Substitutions in an antibody Fv against a CRISPR-associated protein

The target is a CRISPR-associated protein from the Bacteroidota/Chlorobiota group: MLLNLSNHPSSSWPEKQIQEANRLFGDIRDMPFPHIDPEASEEDIQRLSEVYKEDILAMRPQAVHIMGELTFCFQLVFKLRQVGIPCLASTTHRTTEDLPNGTKISKFEFVRFRKYDL

The starting Fv, with its heavy chain (HC) and light chain (LC) each numbered sequentially, is: VH: EVQLVESGGGLVQPGRSLRLSCTASGFLRNIKIISWVRQAPGKGLEWVAEIITLRSGIHTEYAESVKGRFTISRDDSKSIVYLQMNSLRTEDTALYYCTRLTIYVDEEEGRWSYGMDVWGKGTTVTVSS VL: DIQMTQSPSSVSASVGDRVTITCRASQSVYHFVNWYQQKPGKAPKLLIYAASRLHSGVPSRFSGSGSGTDFTLTISSLQPEDFASYFCQQTVTPRITFGGGTKVEME

Predicted structure:
Amino acid sequence: MLLNLSNHPSSSWPEKQIQEANRLFGDIRDMPFPHIDPEASEEDIQRLSEVYKEDILAMRPQAVHIMGELTFCFQLVFKLRQVGIPCLASTTHRTTEDLPNGTKISKFEFVRFRKYDL
Amino acid sequence: EVQLVESGGGLVQPGRSLRLSCTASGFLRNIKIISWVRQAPGKGLEWVAEIITLRSGIHTEYAESVKGRFTISRDDSKSIVYLQMNSLRTEDTALYYCTRLTIYVDEEEGRWSYGMDVWGKGTTVTVSS
Amino acid sequence: DIQMTQSPSSVSASVGDRVTITCRASQSVYHFVNWYQQKPGKAPKLLIYAASRLHSGVPSRFSGSGSGTDFTLTISSLQPEDFASYFCQQTVTPRITFGGGTKVEME
Repeated sequence: MLLNLSNHPSSSWPEKQIQEANRLFGDIRDMPFPHIDPEASEEDIQRLSEVYKEDILAMRPQAVHIMGELTFCFQLVFKLRQVGIPCLASTTHRTTEDLPNGTKISKFEFVRFRKYDL
Repeated sequence: EVQLVESGGGLVQPGRSLRLSCTASGFLRNIKIISWVRQAPGKGLEWVAEIITLRSGIHTEYAESVKGRFTISRDDSKSIVYLQMNSLRTEDTALYYCTRLTIYVDEEEGRWSYGMDVWGKGTTVTVSS
Repeated sequence: DIQMTQSPSSVSASVGDRVTITCRASQSVYHFVNWYQQKPGKAPKLLIYAASRLHSGVPSRFSGSGSGTDFTLTISSLQPEDFASYFCQQTVTPRITFGGGTKVEME
């Protein structure tokens, strides 16, 4: 099971991304990414990352997909890797399209999962 | 130091309902994973259900043999975990244990694991006509 | 669900004997195997976690080994208090399963 800790629930993922996760990990479970208070201290982020490490362990994941606020993700990935849990992020091609009404939109195409590795 | 005590077992007829309670002597809110395990007379151990309490919510899982009939829940204010057993069958006859699943972390080896390290004494459920 | 096949179902042994109990998983469970001791009329007691780690207070005559699909519990010199039933367990998935048990009884 892949545990998805991001602001994008797996129900909103492109079919290619869902298929790749299912191929590698069987199924996907979502854990909502926490709100990170902009005024939070480094100590607050360390405490929050410890809470999330414990909650992640309770879910028995094969791997964790982590994308969100950088300082929290850094602390959490460090803690999870220390106990042997693989951590992943998604890579995408970003393209920009001009709509007929003059609005610009960005489109993202899933490419692969990439490990948070050394 | 944590103790679990089961109660609510008894003799019931098939098709009836029964609610088991598991009372924790410590702070239940500090226990993330509670499971029910049953043992039929003279038989082995069978996992029944679990409840996982996270900041993000409650997660439950059930053995296929009880899914749709049994419901696990918890009340942290009373330090109690419940097992609601509906549509009971004779094959549900067993001693029911409440147990804590503990998470072990070994940072030196970069490994984690789980173990049921606290068990109650059990409560007996007999389903017979 | 992952099946745990435990053997033998019973062992007749004497105090001082070396006893070996095996457990085989239907698919890889890595190191997520526990061993429990259960005496008559008592709840199970955790002996070994993570395939080979002794739980607190467990005597050193108990040892666990294996990874993947094949696991072994060994009692190096059986003591009178070791006559009991023993169960393996996998915890790799939320749907936990136990082996069928091994009864160790006095010869």

None of these binders has been made or tested, and all structures and binding outcomes are predictions.

Can HC I52L, in CDR-H2, be regarded as beneficial for engaging the target? No, it is predicted to be inconsequential. Ile52 rests against Ala58 in a target helix, and its isomer leucine also reaches target Met59. Meanwhile HC His59 loses its contact with Met59, and LC Pro94 settles against target Arg60. The packing seems merely redistributed, and the starting design stays.

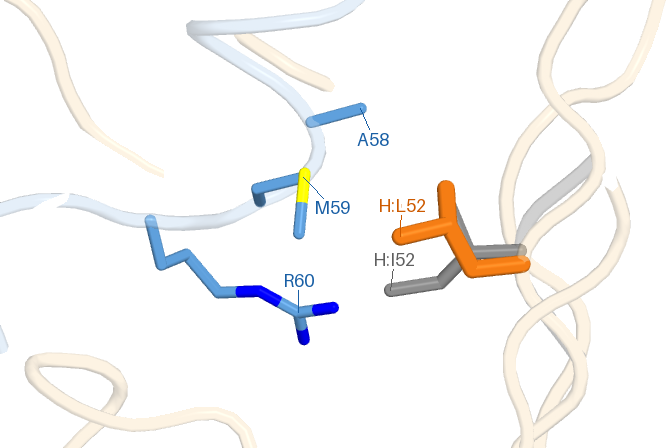
HC I52L is shown with the old side chain in gray, the new one in orange, and target Ala58, Met59 and Arg60 in blue. These views use one predicted model apiece and draw its polar contacts as dashes; the discussion ignores those that don't recur across predictions.

Do HC L54D in CDR-H2 and HC Y114W in CDR-H3 together hurt or help binding? They are predicted to hurt, and neither is kept. Leu54 lies against target Asp55 and Met59, whereas aspartate retains only Asp55. Tryptophan keeps Tyr114's hydrogen bond to the backbone of target Leu57 and its packing with Leu57 and Arg60, and adds Ala58.

Nearby, HC Arg111 loses its backbone hydrogen bond with target Val83, HC Trp112 trades target Gly84 for Arg60 and Val83, and HC Arg55 reaches target Tyr52. The larger ring may disturb CDR-H3, or the short aspartate may fit poorly, but this variant cannot separate the two.

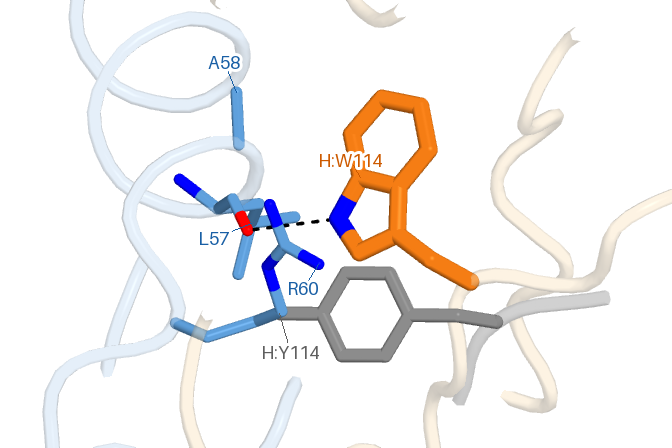
HC Y114W is shown with target Leu57, Ala58 and Arg60.

Does HC L54E make this a better or a worse binder? Neither; predicted binding stays comparable, and leucine remains. Glutamate gives up target Met59 for Met31 and still lies against Asp55, bringing like charges close. HC Ser56 also meets target Pro32. The new contacts may offset the repulsion.

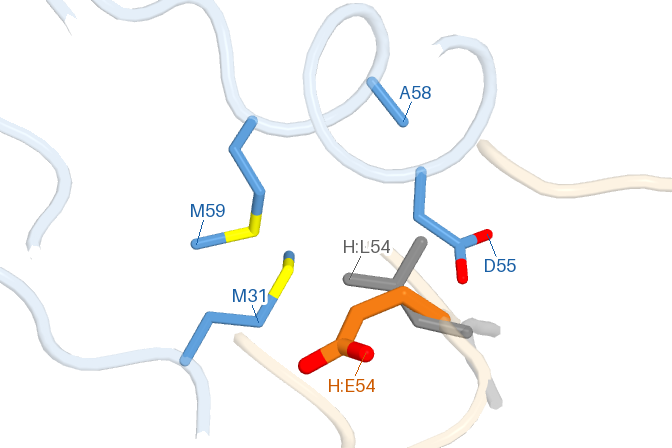
HC L54E is shown with target Met31, Asp55, Ala58 and Met59.

Does LC I96T, in CDR-L3, favour binding or disfavour it? Neither, the prediction suggests, and it is not kept. Isoleucine only grazes target Arg60, and the smaller, more polar threonine makes no lasting contact. There is apparently little to lose here.

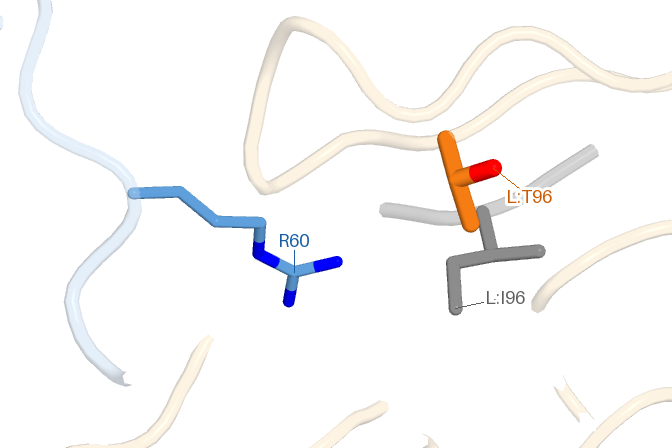
LC I96T is shown with target Arg60.

Are HC T102V and HC E107L, both in CDR-H3, likely to harm binding? No, together they are predicted to be neutral, and both are set aside. Neither threonine nor valine at HC 102 holds a contact with the target. Glu107 forms a salt bridge with target Lys53, which leucine replaces with packing against target Gln82, while HC Trp112 gains target Val83. The salt bridge may be worth little, or the added packing may compensate for it.

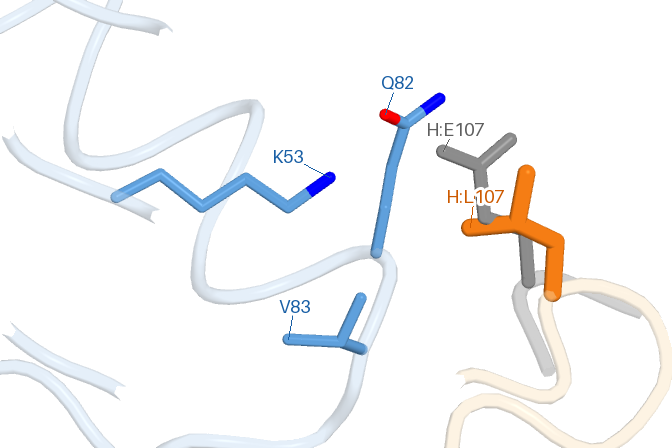
HC E107L is shown with target Lys53, Gln82 and Val83.

Is the Fv a worse binder after LC T93V, in CDR-L3, than the best design so far? No, it is expected to bind about the same, so threonine stays. These similarly shaped side chains both just brush target Arg60, which suggests that the hydroxyl does little at the interface.

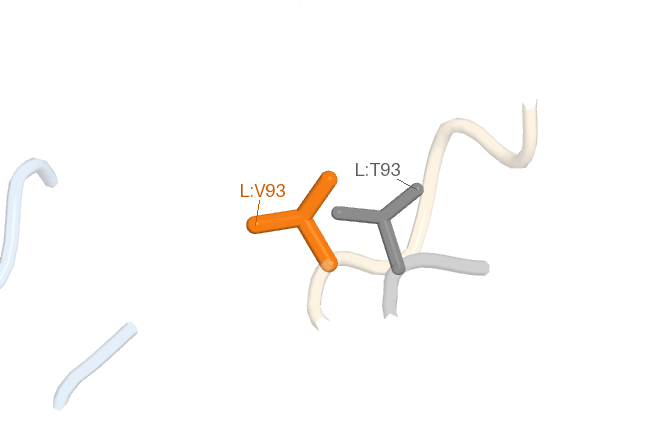
LC T93V is shown with no target residue near enough to be drawn.

Can HC I52V be regarded as beneficial? No, its computed effect on binding is inconsequential, and it is not kept. Valine is one carbon smaller than isoleucine but still reaches target Ala58. All three aliphatic residues tried here cover that small hydrophobic side chain, which probably explains their similar outcomes.

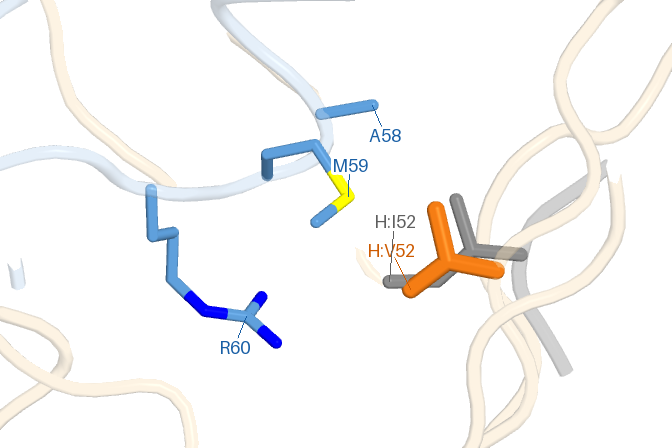
HC I52V is shown with target Ala58, Met59 and Arg60.

Do HC W112Y in CDR-H3 and LC P94Q in CDR-L3 hurt or help? Together they help predicted binding, and this variant becomes the best design so far. Trp112 covers target Leu57, Gly84 and Ile85. Tyrosine keeps Leu57 and Ile85 and exchanges Gly84 for Val83, although HC Arg111 loses its backbone hydrogen bond with that valine.

LC Pro94 hardly reaches target Arg60, whereas glutamine lies against it and hydrogen bonds to target Arg29. A flexible amide plausibly suits these arginines, and a smaller ring may suit the hydrophobic patch, but neither substitution can be credited alone.

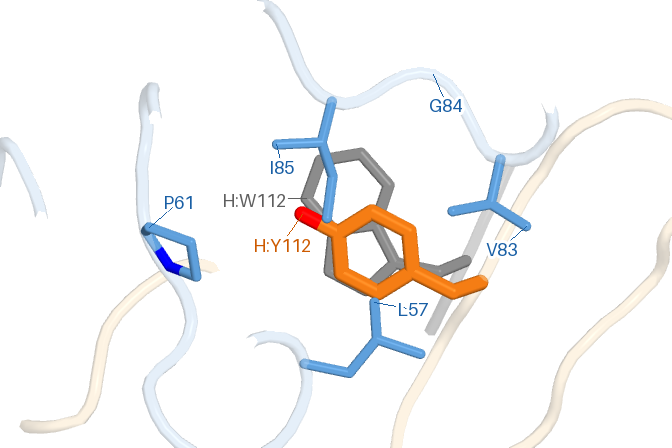
HC W112Y is shown with target Leu57, Pro61, Val83, Gly84 and Ile85.

Would you judge the Fv a better or a worse binder with HC V105Q in CDR-H3? Neither; it is modelled as comparable, and the substitution is dropped. In the best design so far, Val105 only skims target Lys53, Leu57 and Val83. The longer glutamine hydrogen bonds to Lys53 and rests on Leu57. The contacts do not explain why this brings no gain.

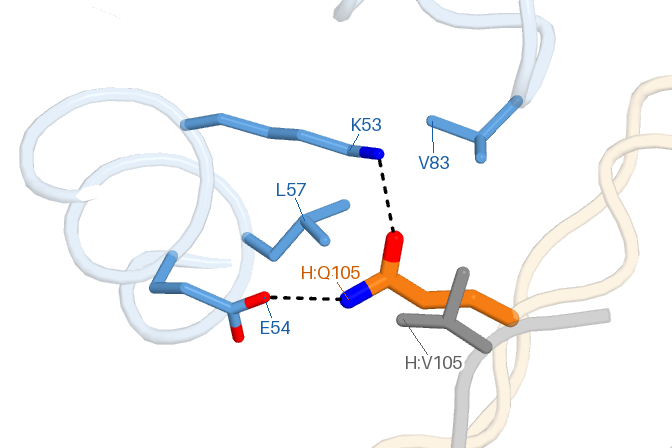
HC V105Q is shown with target Lys53, Glu54, Leu57 and Val83.

Does HC R111I, in CDR-H3, favour or disfavour binding? Neither, by the prediction, so arginine remains. It has only glancing contact with target Gln82 and Val83, as isoleucine does with Val83. This side chain appears too peripheral for its charge to matter much.

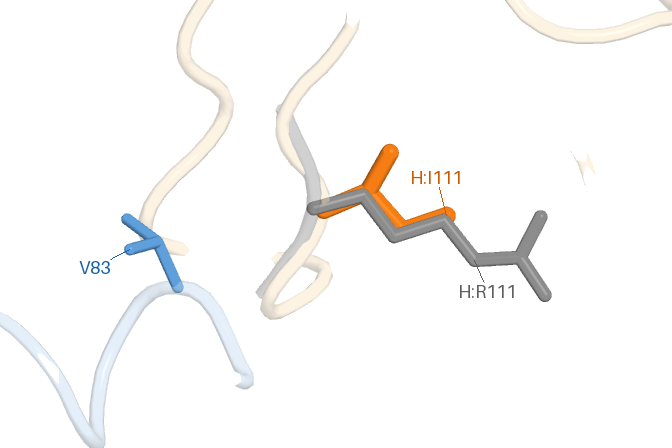
HC R111I is shown with target Val83.

Is HC L54Y likely to be harmful to binding? No, it is predicted to be neutral, and it is not carried forward. Tyrosine keeps leucine's contacts with target Asp55 and Met59 and extends to Met31. Target Arg29 gains packing and a hydrogen bond with HC His59 but loses a salt bridge with HC Glu61 in the framework. These changes may cancel out.

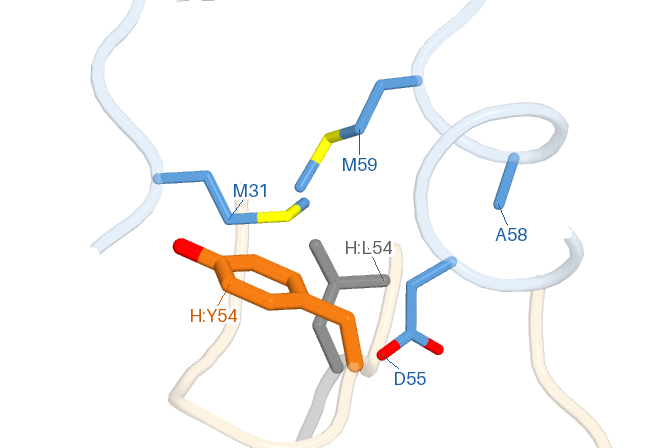
HC L54Y is shown with target Met31, Asp55, Ala58 and Met59.

Does LC I96V leave a worse binder than the best design so far? No, computed binding is about the same, and isoleucine stays. Both residues only graze target Arg60. As with threonine, shrinking this side chain seems to cost nothing.

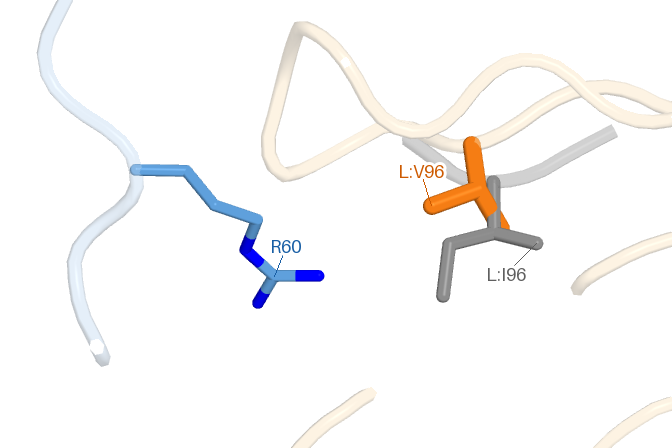
LC I96V is shown with target Arg60.

Can LC I96W be regarded as beneficial for engaging the target? No, it is predicted to be detrimental and is rejected. Tryptophan turns isoleucine's faint contact with target Arg60 into steady packing. LC Gln94, however, stops packing against that arginine and forms backbone-mediated hydrogen bonds with it instead, and HC Arg55 loses its backbone hydrogen bond to target Asp55. Since threonine and valine are tolerated, the likely problem is a bulky ring that displaces other interactions.

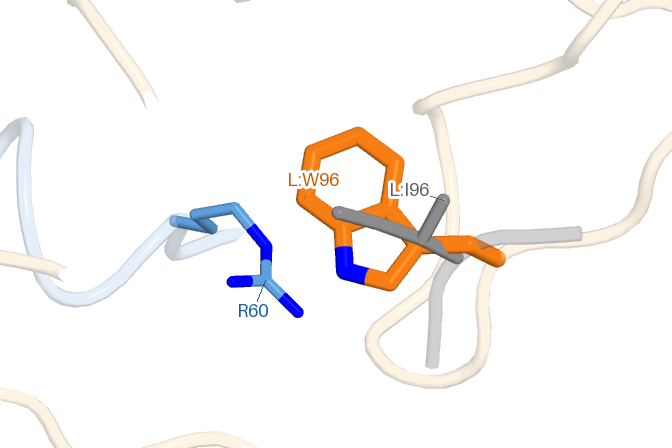
LC I96W is shown with target Arg60.

Does HC V105T hurt or help binding? It is predicted to help, and it joins the best design so far. Where valine skims target Lys53, Leu57 and Val83, threonine settles against Val83. HC Glu107 gains target Gln82 and HC Arg55 gains target Leu48 and Tyr52, while HC Ile52 loses a contact with target Met59.

Threonine keeps valine's branched shape with a hydroxyl in place of a methyl. Because glutamine brings no gain, polarity alone is an unlikely explanation; a side chain both compact and polar may seat the loop better.

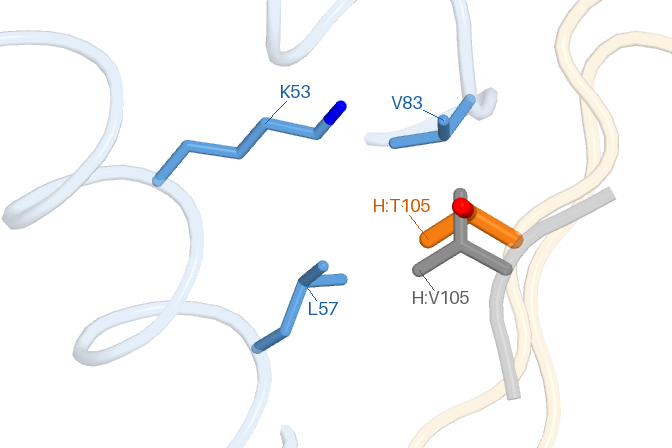
HC V105T is shown with target Lys53, Leu57 and Val83.

Does HC Y114I turn this into a better or a worse binder? A better one, as predicted, and the substitution is kept. Tyrosine hydrogen bonds to the backbone of target Leu57 and lies against Leu57 and Arg60, while isoleucine retains only the Arg60 contact. HC Tyr112 trades target Val83 for Arg60, and HC Arg55 lets go of target Leu48.

The smaller residue may give HC Tyr112 room to reach the arginine, outweighing the lost hydrogen bond. That contact alone is no guarantee, since HC Trp112 also makes it in the poorer variant containing HC Y114W.

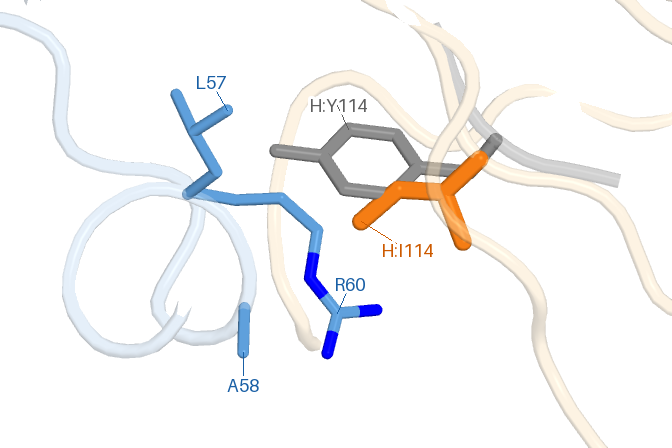
HC Y114I is shown with target Leu57, Ala58 and Arg60.

Does HC R55V, in CDR-H2, favour binding or disfavour it? Neither, it seems from the prediction, and arginine stays. Both residues rest on target Val51 and Tyr52 and hydrogen bond through their backbone to target Asp55. The position apparently contributes its main chain and some nonpolar surface, with no need for a positive charge.

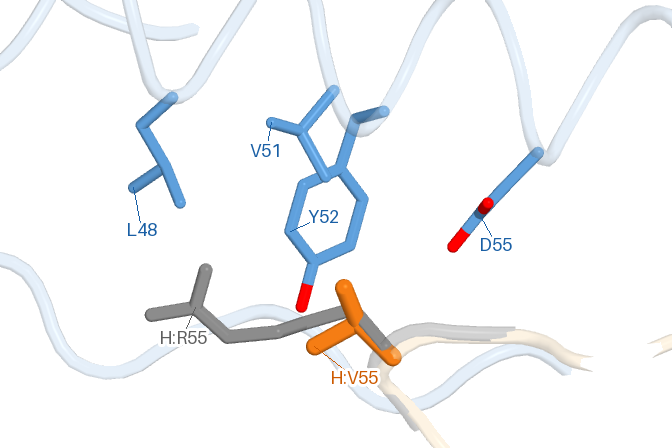
HC R55V is shown with target Leu48, Val51, Tyr52 and Asp55.

Are HC G110F and HC Y112F, both in CDR-H3, likely to be harmful? No, their computed effect on binding is neutral, and they are not adopted. Phe110 preserves glycine's backbone hydrogen bond with target Gly84 and adds packing against target Gln82. Phe112 covers target Leu57, Arg60 and Ile85 just as tyrosine does, while HC Ser56 loses target Pro32. The ring at HC 112 seems to matter more than its hydroxyl, though paired substitutions could hide opposing effects.

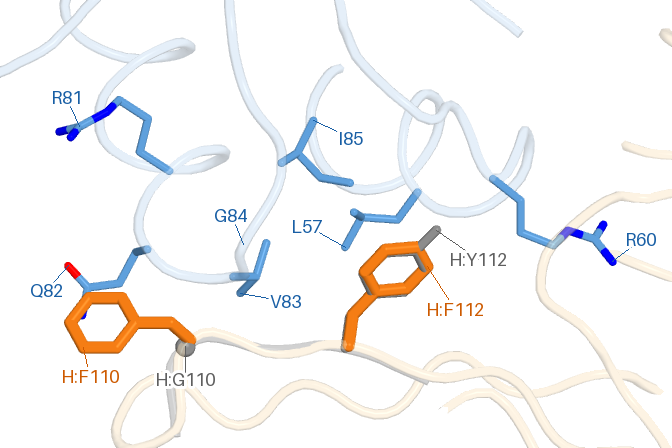
HC Y112F and HC G110F are shown with target Leu57, Arg60, Arg81, Gln82, Val83, Gly84 and Ile85.

The best design overall carries HC V105T, HC W112Y, HC Y114I and LC P94Q. Its interface is modelled with confidence, and it is predicted to bind far better than the start: VH: EVQLVESGGGLVQPGRSLRLSCTASGFLRNIKIISWVRQAPGKGLEWVAEIITLRSGIHTEYAESVKGRFTISRDDSKSIVYLQMNSLRTEDTALYYCTRLTIYTDEEEGRYSIGMDVWGKGTTVTVSS VL: DIQMTQSPSSVSASVGDRVTITCRASQSVYHFVNWYQQKPGKAPKLLIYAASRLHSGVPSRFSGSGSGTDFTLTISSLQPEDFASYFCQQTVTQRITFGGGTKVEME

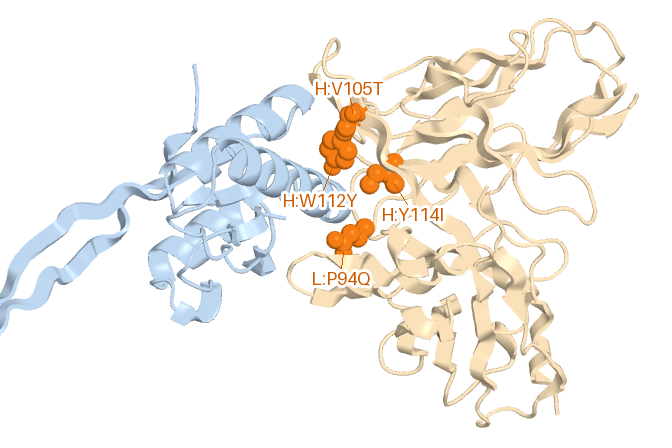
The final complex is shown with the target in pale blue, the binder in pale orange, and the side chains that differ from the start as orange spheres.

The predictions favour a binder that covers the target's helical surface around Leu57, Ala58 and Met59 with nonpolar side chains, here HC Ile33, Ile52, Leu54 and Ile103. Salt bridges surround this patch, from HC Lys32, Glu50, Glu61 and Glu107 to target Asp55, Arg60, Arg29 and Lys53 respectively, though the last two appear replaceable. HC 55 and 110 supply backbone hydrogen bonds to target Asp55 and Gly84 that survive a change of side chain.

In CDR-H3, the predictions favour a compact, polar threonine at HC 105 against target Val83, an aromatic ring at HC 112 across target Leu57, Arg60 and Ile85, and isoleucine over tyrosine at HC 114. Glutamine at LC 94, favoured jointly with HC Tyr112, ends up against target Met59 and Arg60 and hydrogen bonded to the Met59 backbone. The changes to avoid are tryptophan at LC 96 and the pairing of HC Asp54 with HC Trp114. Both put more bulk beside target Arg60, where moderately sized side chains at LC 96 and HC 114 appear to fit better.